The target was a phosphopantetheine attachment site protein from Prochlorococcus sp. MIT 1306, or possibly one domain of it.

Target sequence: MEVPLSSNQQTSNIDGLSIGYNDFRSWLLKYVDDVWGLPDGFDMDNGDICFEEIGLDSLEAHMMASLIEDDFNITFDPGILLEHSTLNKLASHFTK

The starting minibinder, 90 residues long: NIEEKIKKKIKYLIISFIILYQILKQIKKNKKDNKEVIDILFILAEELKEEAKILLKIIEKNGADEKFKRKAKRIIYAFKSLLKKIKKLQ

Computed backbone of the complex, before any changes:
Amino acid sequence: MEVPLSSNQQTSNIDGLSIGYNDFRSWLLKYVDDVWGLPDGFDMDNGDICFEEIGLDSLEAHMMASLIEDDFNITFDPGILLEHSTLNKLASHFTK
Amino acid sequence: NIEEKIKKKIKYLIISFIILYQILKQIKKNKKDNKEVIDILFILAEELKEEAKILLKIIEKNGADEKFKRKAKRIIYAFKSLLKKIKKLQ
Repeated sequence: MEVPLSSNQQTSNIDGLSIGYNDFRSWLLKYVDDVWGLPDGFDMDNGDICFEEIGLDSLEAHMMASLIEDDFNITFDPGILLEHSTLNKLASHFTK
Repeated sequence: NIEEKIKKKIKYLIISFIILYQILKQIKKNKKDNKEVIDILFILAEELKEEAKILLKIIEKNGADEKFKRKAKRIIYAFKSLLKKIKKLQ
């Protein structure tokens, strides 16, 4: 059974995402790489990023949240980063 | 102190983006069309995008830390994304 990769949005309209964990995590990794750069030798398959350790401040967290809300058409409270403080935890939260 | 000026401008631009984004969210929740406010948002977002492009040039001209260059590029991207959303409402 093949899942279409196209085009218009899937019909999922809840706070969860229709895409899988690996796809959403890849988006987050690209965002972090574009803004901070990933460490040399970073494990792209299983590595994690602690947002506090890379210095994500509250203003950048709000901007990131807005971009995620916009790109994925979901509701994102920036305060959620206090409980899901790493990239992998955040991706798990939104894909379950 | 050029790095402090860059940091202040980055902060200003990010705060401005957040404010405009929140206003756009409220307009989307309100089903009544507010065309005048939508047109004003477009003008403001366009001007702020241009300010971010100017900031990028200042960062490049002064050889400032690469992290500032990446932040300016991300801010430009954010305003381009916001403008696309506003244009859909016009």

The site comprised two largely helical stretches of the target, Tyr31 to Gly37 and Leu59 to Asp71, where hydrophobic side chains lay among acidic ones. The binder faced it with helices 1 and 3. All structures and binding outcomes here were computed, not measured. Each design was built on the best one so far, called the reference, and compared with it.

## Position 25

Alanine in place of Lys25, in binder helix 1, pushed predicted binding downward. Lysine had formed a salt bridge with target Glu69, which a short, uncharged alanine cannot do. That loss was a plausible cause, although the new complex could not be modelled reliably.

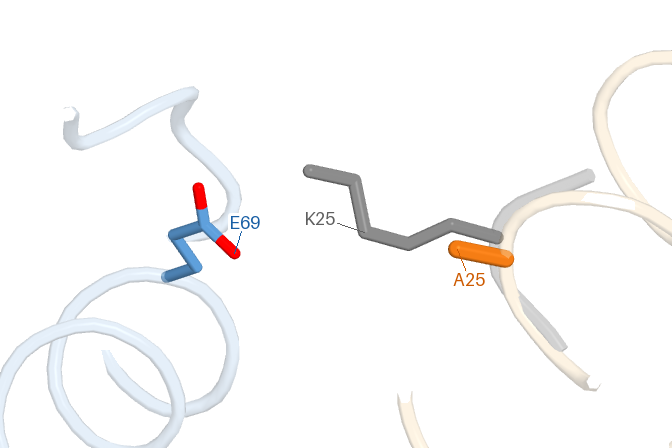
Alanine (orange) in place of binder Lys25 (gray), with target Glu69 (blue). Each close-up shows one of several predicted models, with close polar atoms joined by dashes; a bond that most other predictions lack is treated as absent in the text.

## Positions 14 and 70

Next came tyrosine in place of Ile14 and asparagine in place of Arg70. Predicted affinity worsened. In helix 1, isoleucine had rested against target Leu59 and Met63; in helix 3, arginine had only grazed target Asp34, Val35 and Trp36. The new arrangement was uncertain, and neither replacement could be blamed alone.

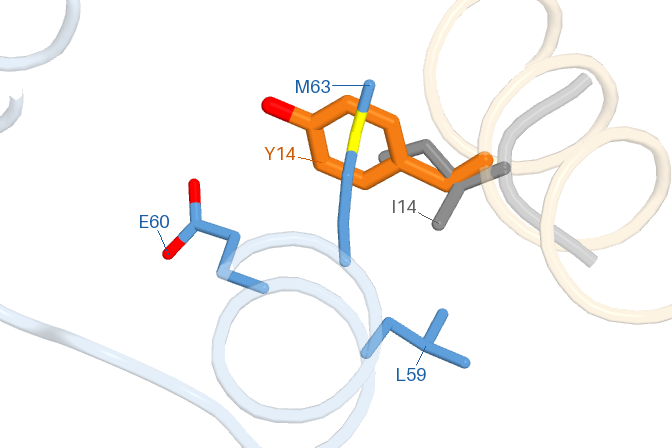
Tyrosine in place of binder Ile14, with target Leu59, Glu60 and Met63.

## Positions 17 and 21

With asparagine in place of Phe17 and leucine in place of Tyr21, modelled affinity went down. Both helix 1 rings had touched target Ser66, with phenylalanine also covering Met63 and tyrosine hydrogen bonding to Glu69. No dependable pose emerged, but losing aromatic surface and a hydrogen bond may have mattered.

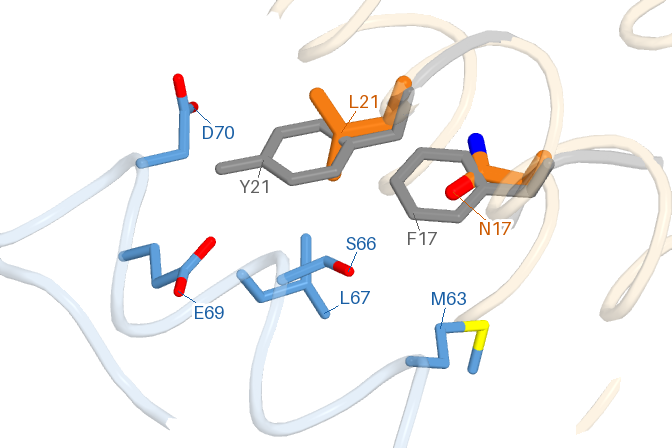
Asparagine and leucine in place of binder Phe17 and Tyr21, overlaid on the earlier pose, with target Met63, Ser66 and Glu69.

## Positions 70 and 75

Computed affinity following histidine in place of Arg70 and arginine in place of Ile75 turned out far lower. Both sat in helix 3, where isoleucine had contacted target Met63. Burying a charge against methionine would be costly, though the paired replacements and an unresolved pose left that explanation tentative.

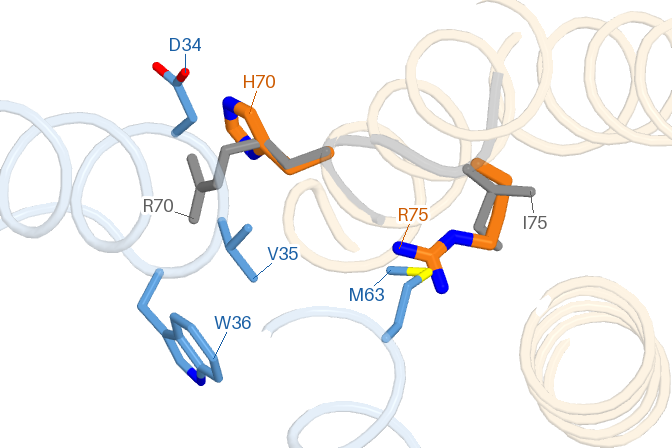
Histidine and arginine in place of binder Arg70 and Ile75, overlaid on the earlier pose, with target Asp34, Val35, Trp36 and Met63.

## Positions 74 and 81

Once helix 3 carried valine in place of Arg74 and lysine in place of Ser81, binding was expected to increase greatly. Valine gave up arginine's salt bridge with target Asp34 but still nestled against Tyr31, Asp34 and Val35. Where serine had hydrogen bonded to target Asp70, the longer, positive lysine formed salt bridges with Asp70 and Asp71 and lay against Leu67. Binder Ile18 also gained contact with target Leu59.

Compact hydrophobic packing, better charge pairing or both could have explained the gain. The replacements were carried forward together in the new reference.

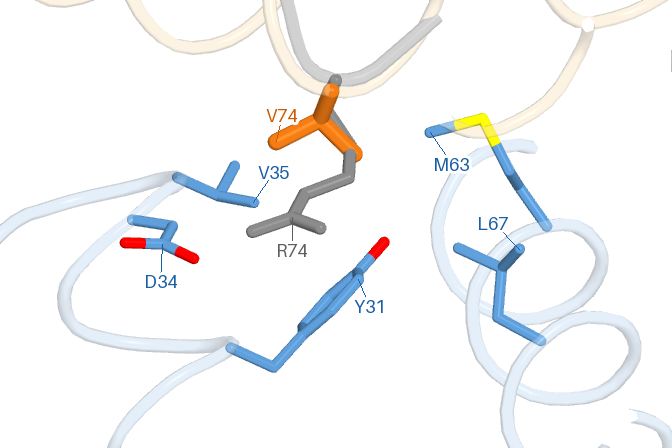
Valine in place of binder Arg74, with target Tyr31, Asp34 and Val35.

## Methionine at 14

With methionine in place of Ile14, predicted binding came out about equal to the reference. The flexible, nonpolar chain kept contact with target Leu59 and Met63 and reached Glu60, while binder Ile18 shifted from target Leu59 to Met63. The packing apparently rearranged without benefit, and isoleucine stayed.

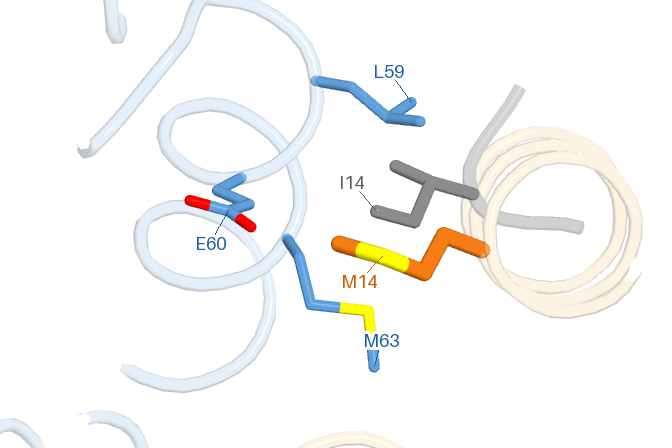
Methionine in place of binder Ile14, with target Leu59, Glu60 and Met63.

## Positions 17 and 18

Asparagine in place of Phe17, together with phenylalanine in place of Ile18, drove predicted binding sharply downward. These helix 1 neighbours had covered target Met63 and Ser66, and Leu59 and His62, respectively. Polar asparagine may have suited the surface poorly, or the new ring may have crowded it; no trustworthy structure settled the matter.

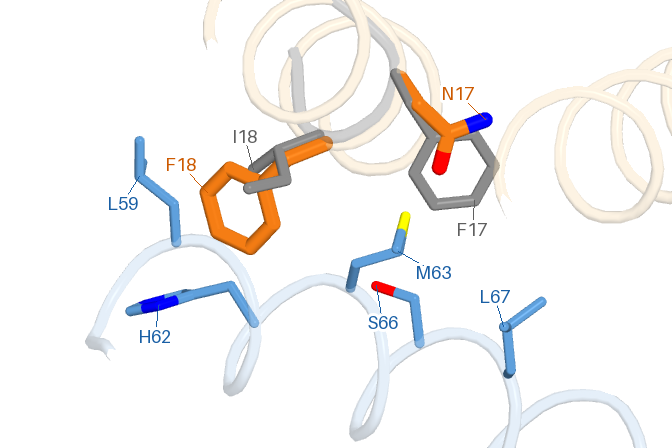
Asparagine and phenylalanine in place of binder Phe17 and Ile18, overlaid on the earlier pose, with target Leu59, His62, Met63 and Ser66.

## Positions 14 and 75

This design had valine in place of Ile14 and leucine in place of Ile75. Predicted affinity worsened greatly. The isoleucines had converged on target Met63 from different helices. Both replacements remained hydrophobic, suggesting that size or branching mattered, but the new contacts could not be established.

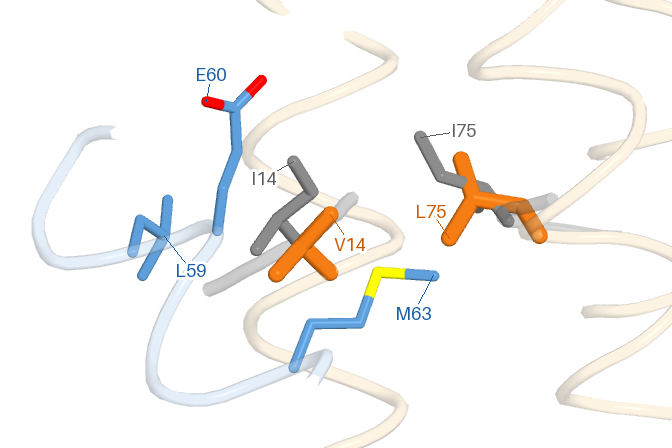
Valine and leucine in place of binder Ile14 and Ile75, with target Leu59, Glu60 and Met63.

## Position 70

With valine in place of Arg70, modelled affinity went down steeply. Although peripheral at the start, arginine in the reference now hydrogen bonded to the backbone of target Asp33 and lay along Asp34, Val35 and Trp36. The variant could not be placed confidently; the loss perhaps reflected a side chain lacking both reach and a hydrogen bond donor.

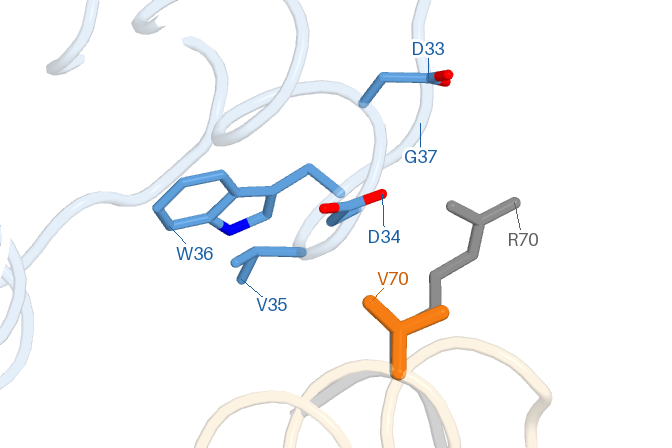
Valine in place of binder Arg70, overlaid on the earlier pose, with target Asp33 to Gly37.

## Phenylalanine at 14

Computed affinity following phenylalanine in place of Ile14 turned out much lower. The ring retained target Leu59 and Met63 and added Glu60, as methionine had. However, binder Ile75 lost contact with target Met63, and binder Lys81 with target Leu67. The rigid ring may have wedged helix 3 away.

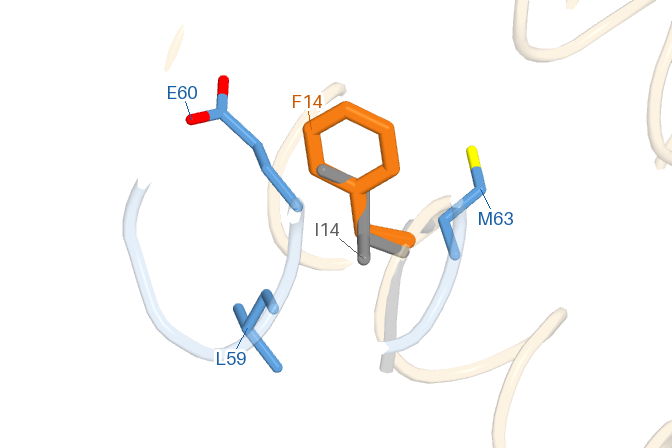
Phenylalanine in place of binder Ile14, with target Leu59, Glu60 and Met63.

## Position 81

Once leucine stood in place of Lys81, binding was expected to decrease greatly. Leucine might suit target Leu67, but could not reproduce lysine's salt bridges with Asp70 and Asp71. Positive charge therefore seemed important here, although the variant's geometry was unreliable.

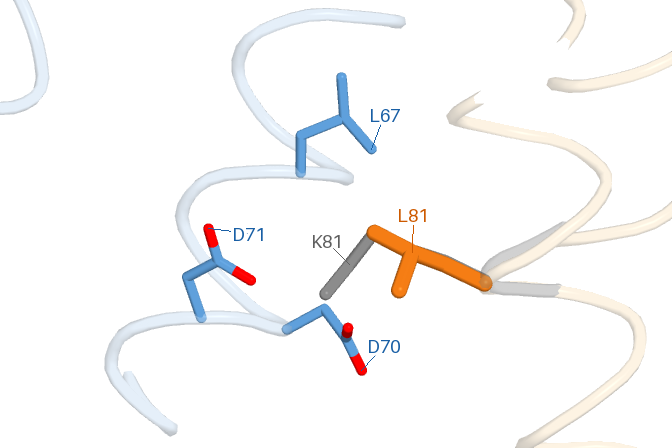
Leucine in place of binder Lys81, overlaid on the earlier pose, with target Leu67, Asp70 and Asp71.

## Positions 17 and 70

With tryptophan in place of Phe17 and phenylalanine in place of Arg70, predicted binding came out far weaker. Tryptophan kept target Met63 and Ser66 and added Leu67. Phenylalanine leaned on target Trp36 and Gly37, without arginine's hydrogen bond to Asp33. Binder Val74 and Ile75 also parted from target Tyr31 and Met63, respectively. Either ring could have disturbed the fit.

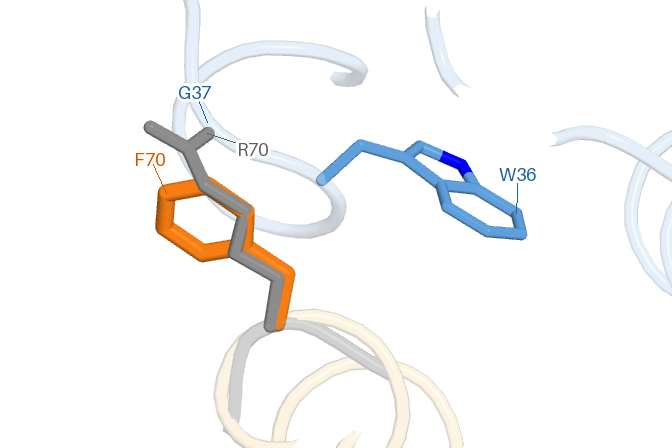
Phenylalanine in place of binder Arg70, the old binder overlaid on the new pose, with target Trp36 and Gly37.

## Position 21

Histidine in place of Tyr21 pushed predicted binding upward. The smaller ring stayed against target Ser66 but exchanged tyrosine's hydrogen bond to Glu69 for one to Asp70, on which it also rested. Binder Lys81 meanwhile let go of target Leu67 and Asp70, keeping Asp71. Giving each aspartate a separate partner may have helped. This design became the reference.

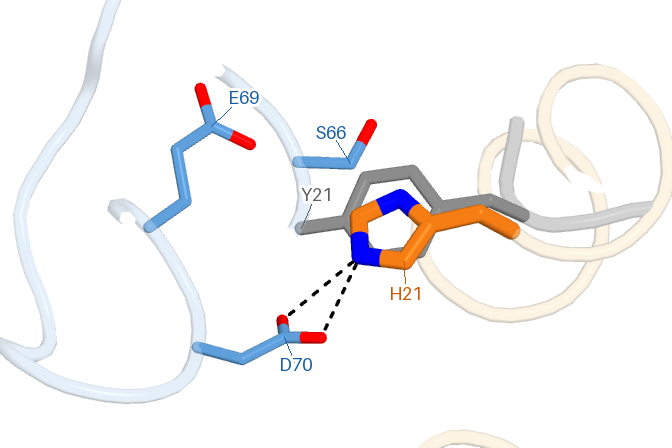
Histidine in place of binder Tyr21, with target Ser66, Glu69 and Asp70.

## Position 18

The next design had valine in place of Ile18. Predicted affinity was roughly maintained. The shorter side chain kept target His62 and traded Leu59 for Met63, apparently an even exchange of hydrophobic contact. Isoleucine was retained.

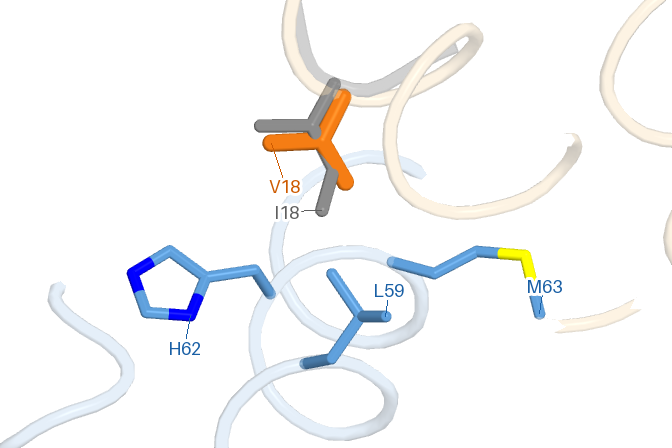
Valine in place of binder Ile18, with target Leu59, His62 and Met63.

## Positions 71 and 85

With asparagine in place of Lys71 and histidine in place of Lys85, modelled affinity fell sharply. These helix 3 lysines had formed salt bridges with target Glu60 and Asp70, respectively, and Lys71 had also touched target Val35. Lost charge and reach were plausible causes, but the new pose remained doubtful.

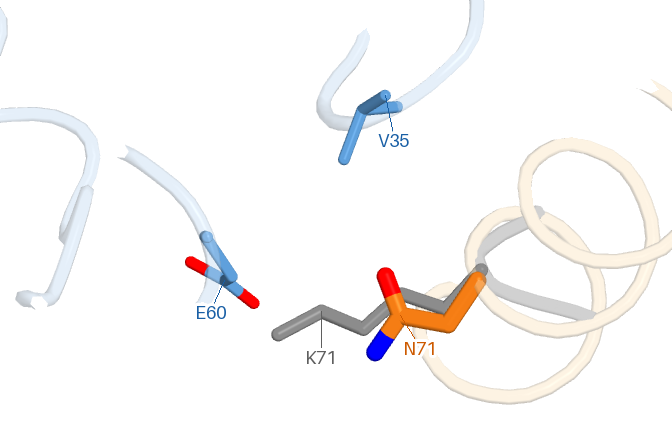
Asparagine in place of binder Lys71, overlaid on the earlier pose, with target Val35 and Glu60.

## Position 71

Computed affinity following glutamine in place of Lys71 turned out lower. The salt bridge with target Glu60 became a hydrogen bond, and contact with Val35 disappeared. Binder Lys67 formed its own salt bridge with target Glu60, seemingly without making up the difference.

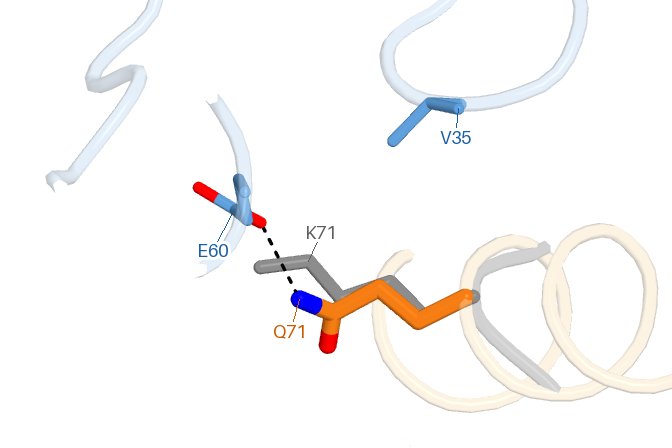
Glutamine in place of binder Lys71, with target Val35 and Glu60.

## Position 43

Once helix 2 carried asparagine in place of Ile43, binding was expected to stay about level. Neither residue consistently touched the target, which probably explained the indifference. The reference was kept.

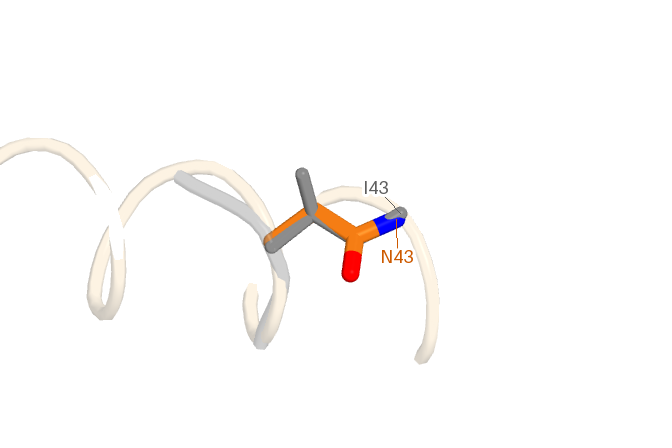
Asparagine in place of binder Ile43, with no target residue close enough to be drawn.

## Position 85

With glutamine in place of Lys85, predicted binding came out about equal to the reference. Lysine's packing and salt bridge with target Asp70 gave way to a hydrogen bond, which apparently sufficed here, unlike at position 71. Lysine stayed.

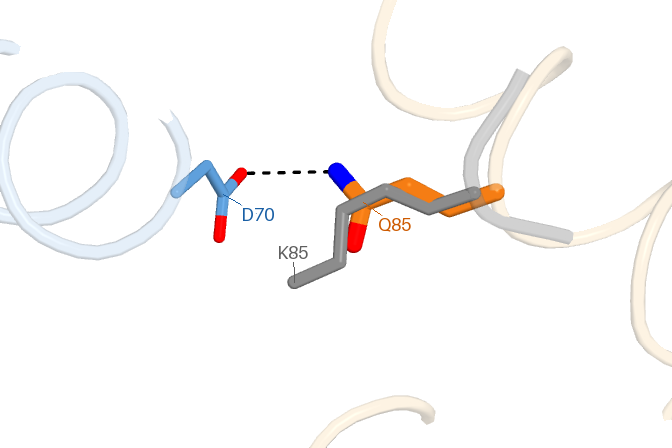
Glutamine in place of binder Lys85, with target Asp70.

## What the predictions favored

The best design combined histidine in place of Tyr21, valine in place of Arg74 and lysine in place of Ser81. It was predicted to bind far better than the start, with a confidently modelled interface.

Final sequence: NIEEKIKKKIKYLIISFIILHQILKQIKKNKKDNKEVIDILFILAEELKEEAKILLKIIEKNGADEKFKRKAKVIIYAFKKLLKKIKKLQ

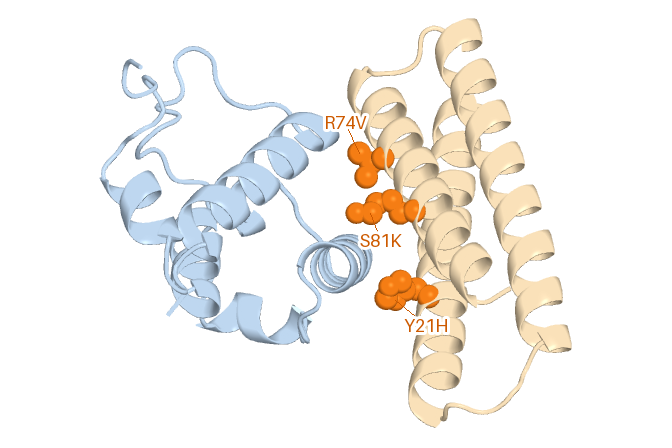
The final complex, target pale blue and binder pale orange, with side chains that differ from the start as orange spheres.

The predictions favored a snug hydrophobic center, with binder Ile14, Ile15, Phe17, Ile18 and Ile75 around target Leu59 and Met63, and compact Val74 against target Tyr31 and Val35. Methionine was tolerated at 14, and valine at 18.

Around this center they favored binder lysines facing target acids: Lys25 with Glu69, Lys71 with Glu60 and Lys81 with Asp71. Binder Arg70 supplied reach and hydrogen bonds to the backbone of target Asp33 and Asp34. Target Asp70 was served by histidine at 21 and either lysine or glutamine at 85.

They argued against aromatic bulk at binder position 14, valine at 70 and removing the charge at 25, 71 or 81. Replacing Phe17 or Ile75 also looked risky, though both were only changed alongside other residues.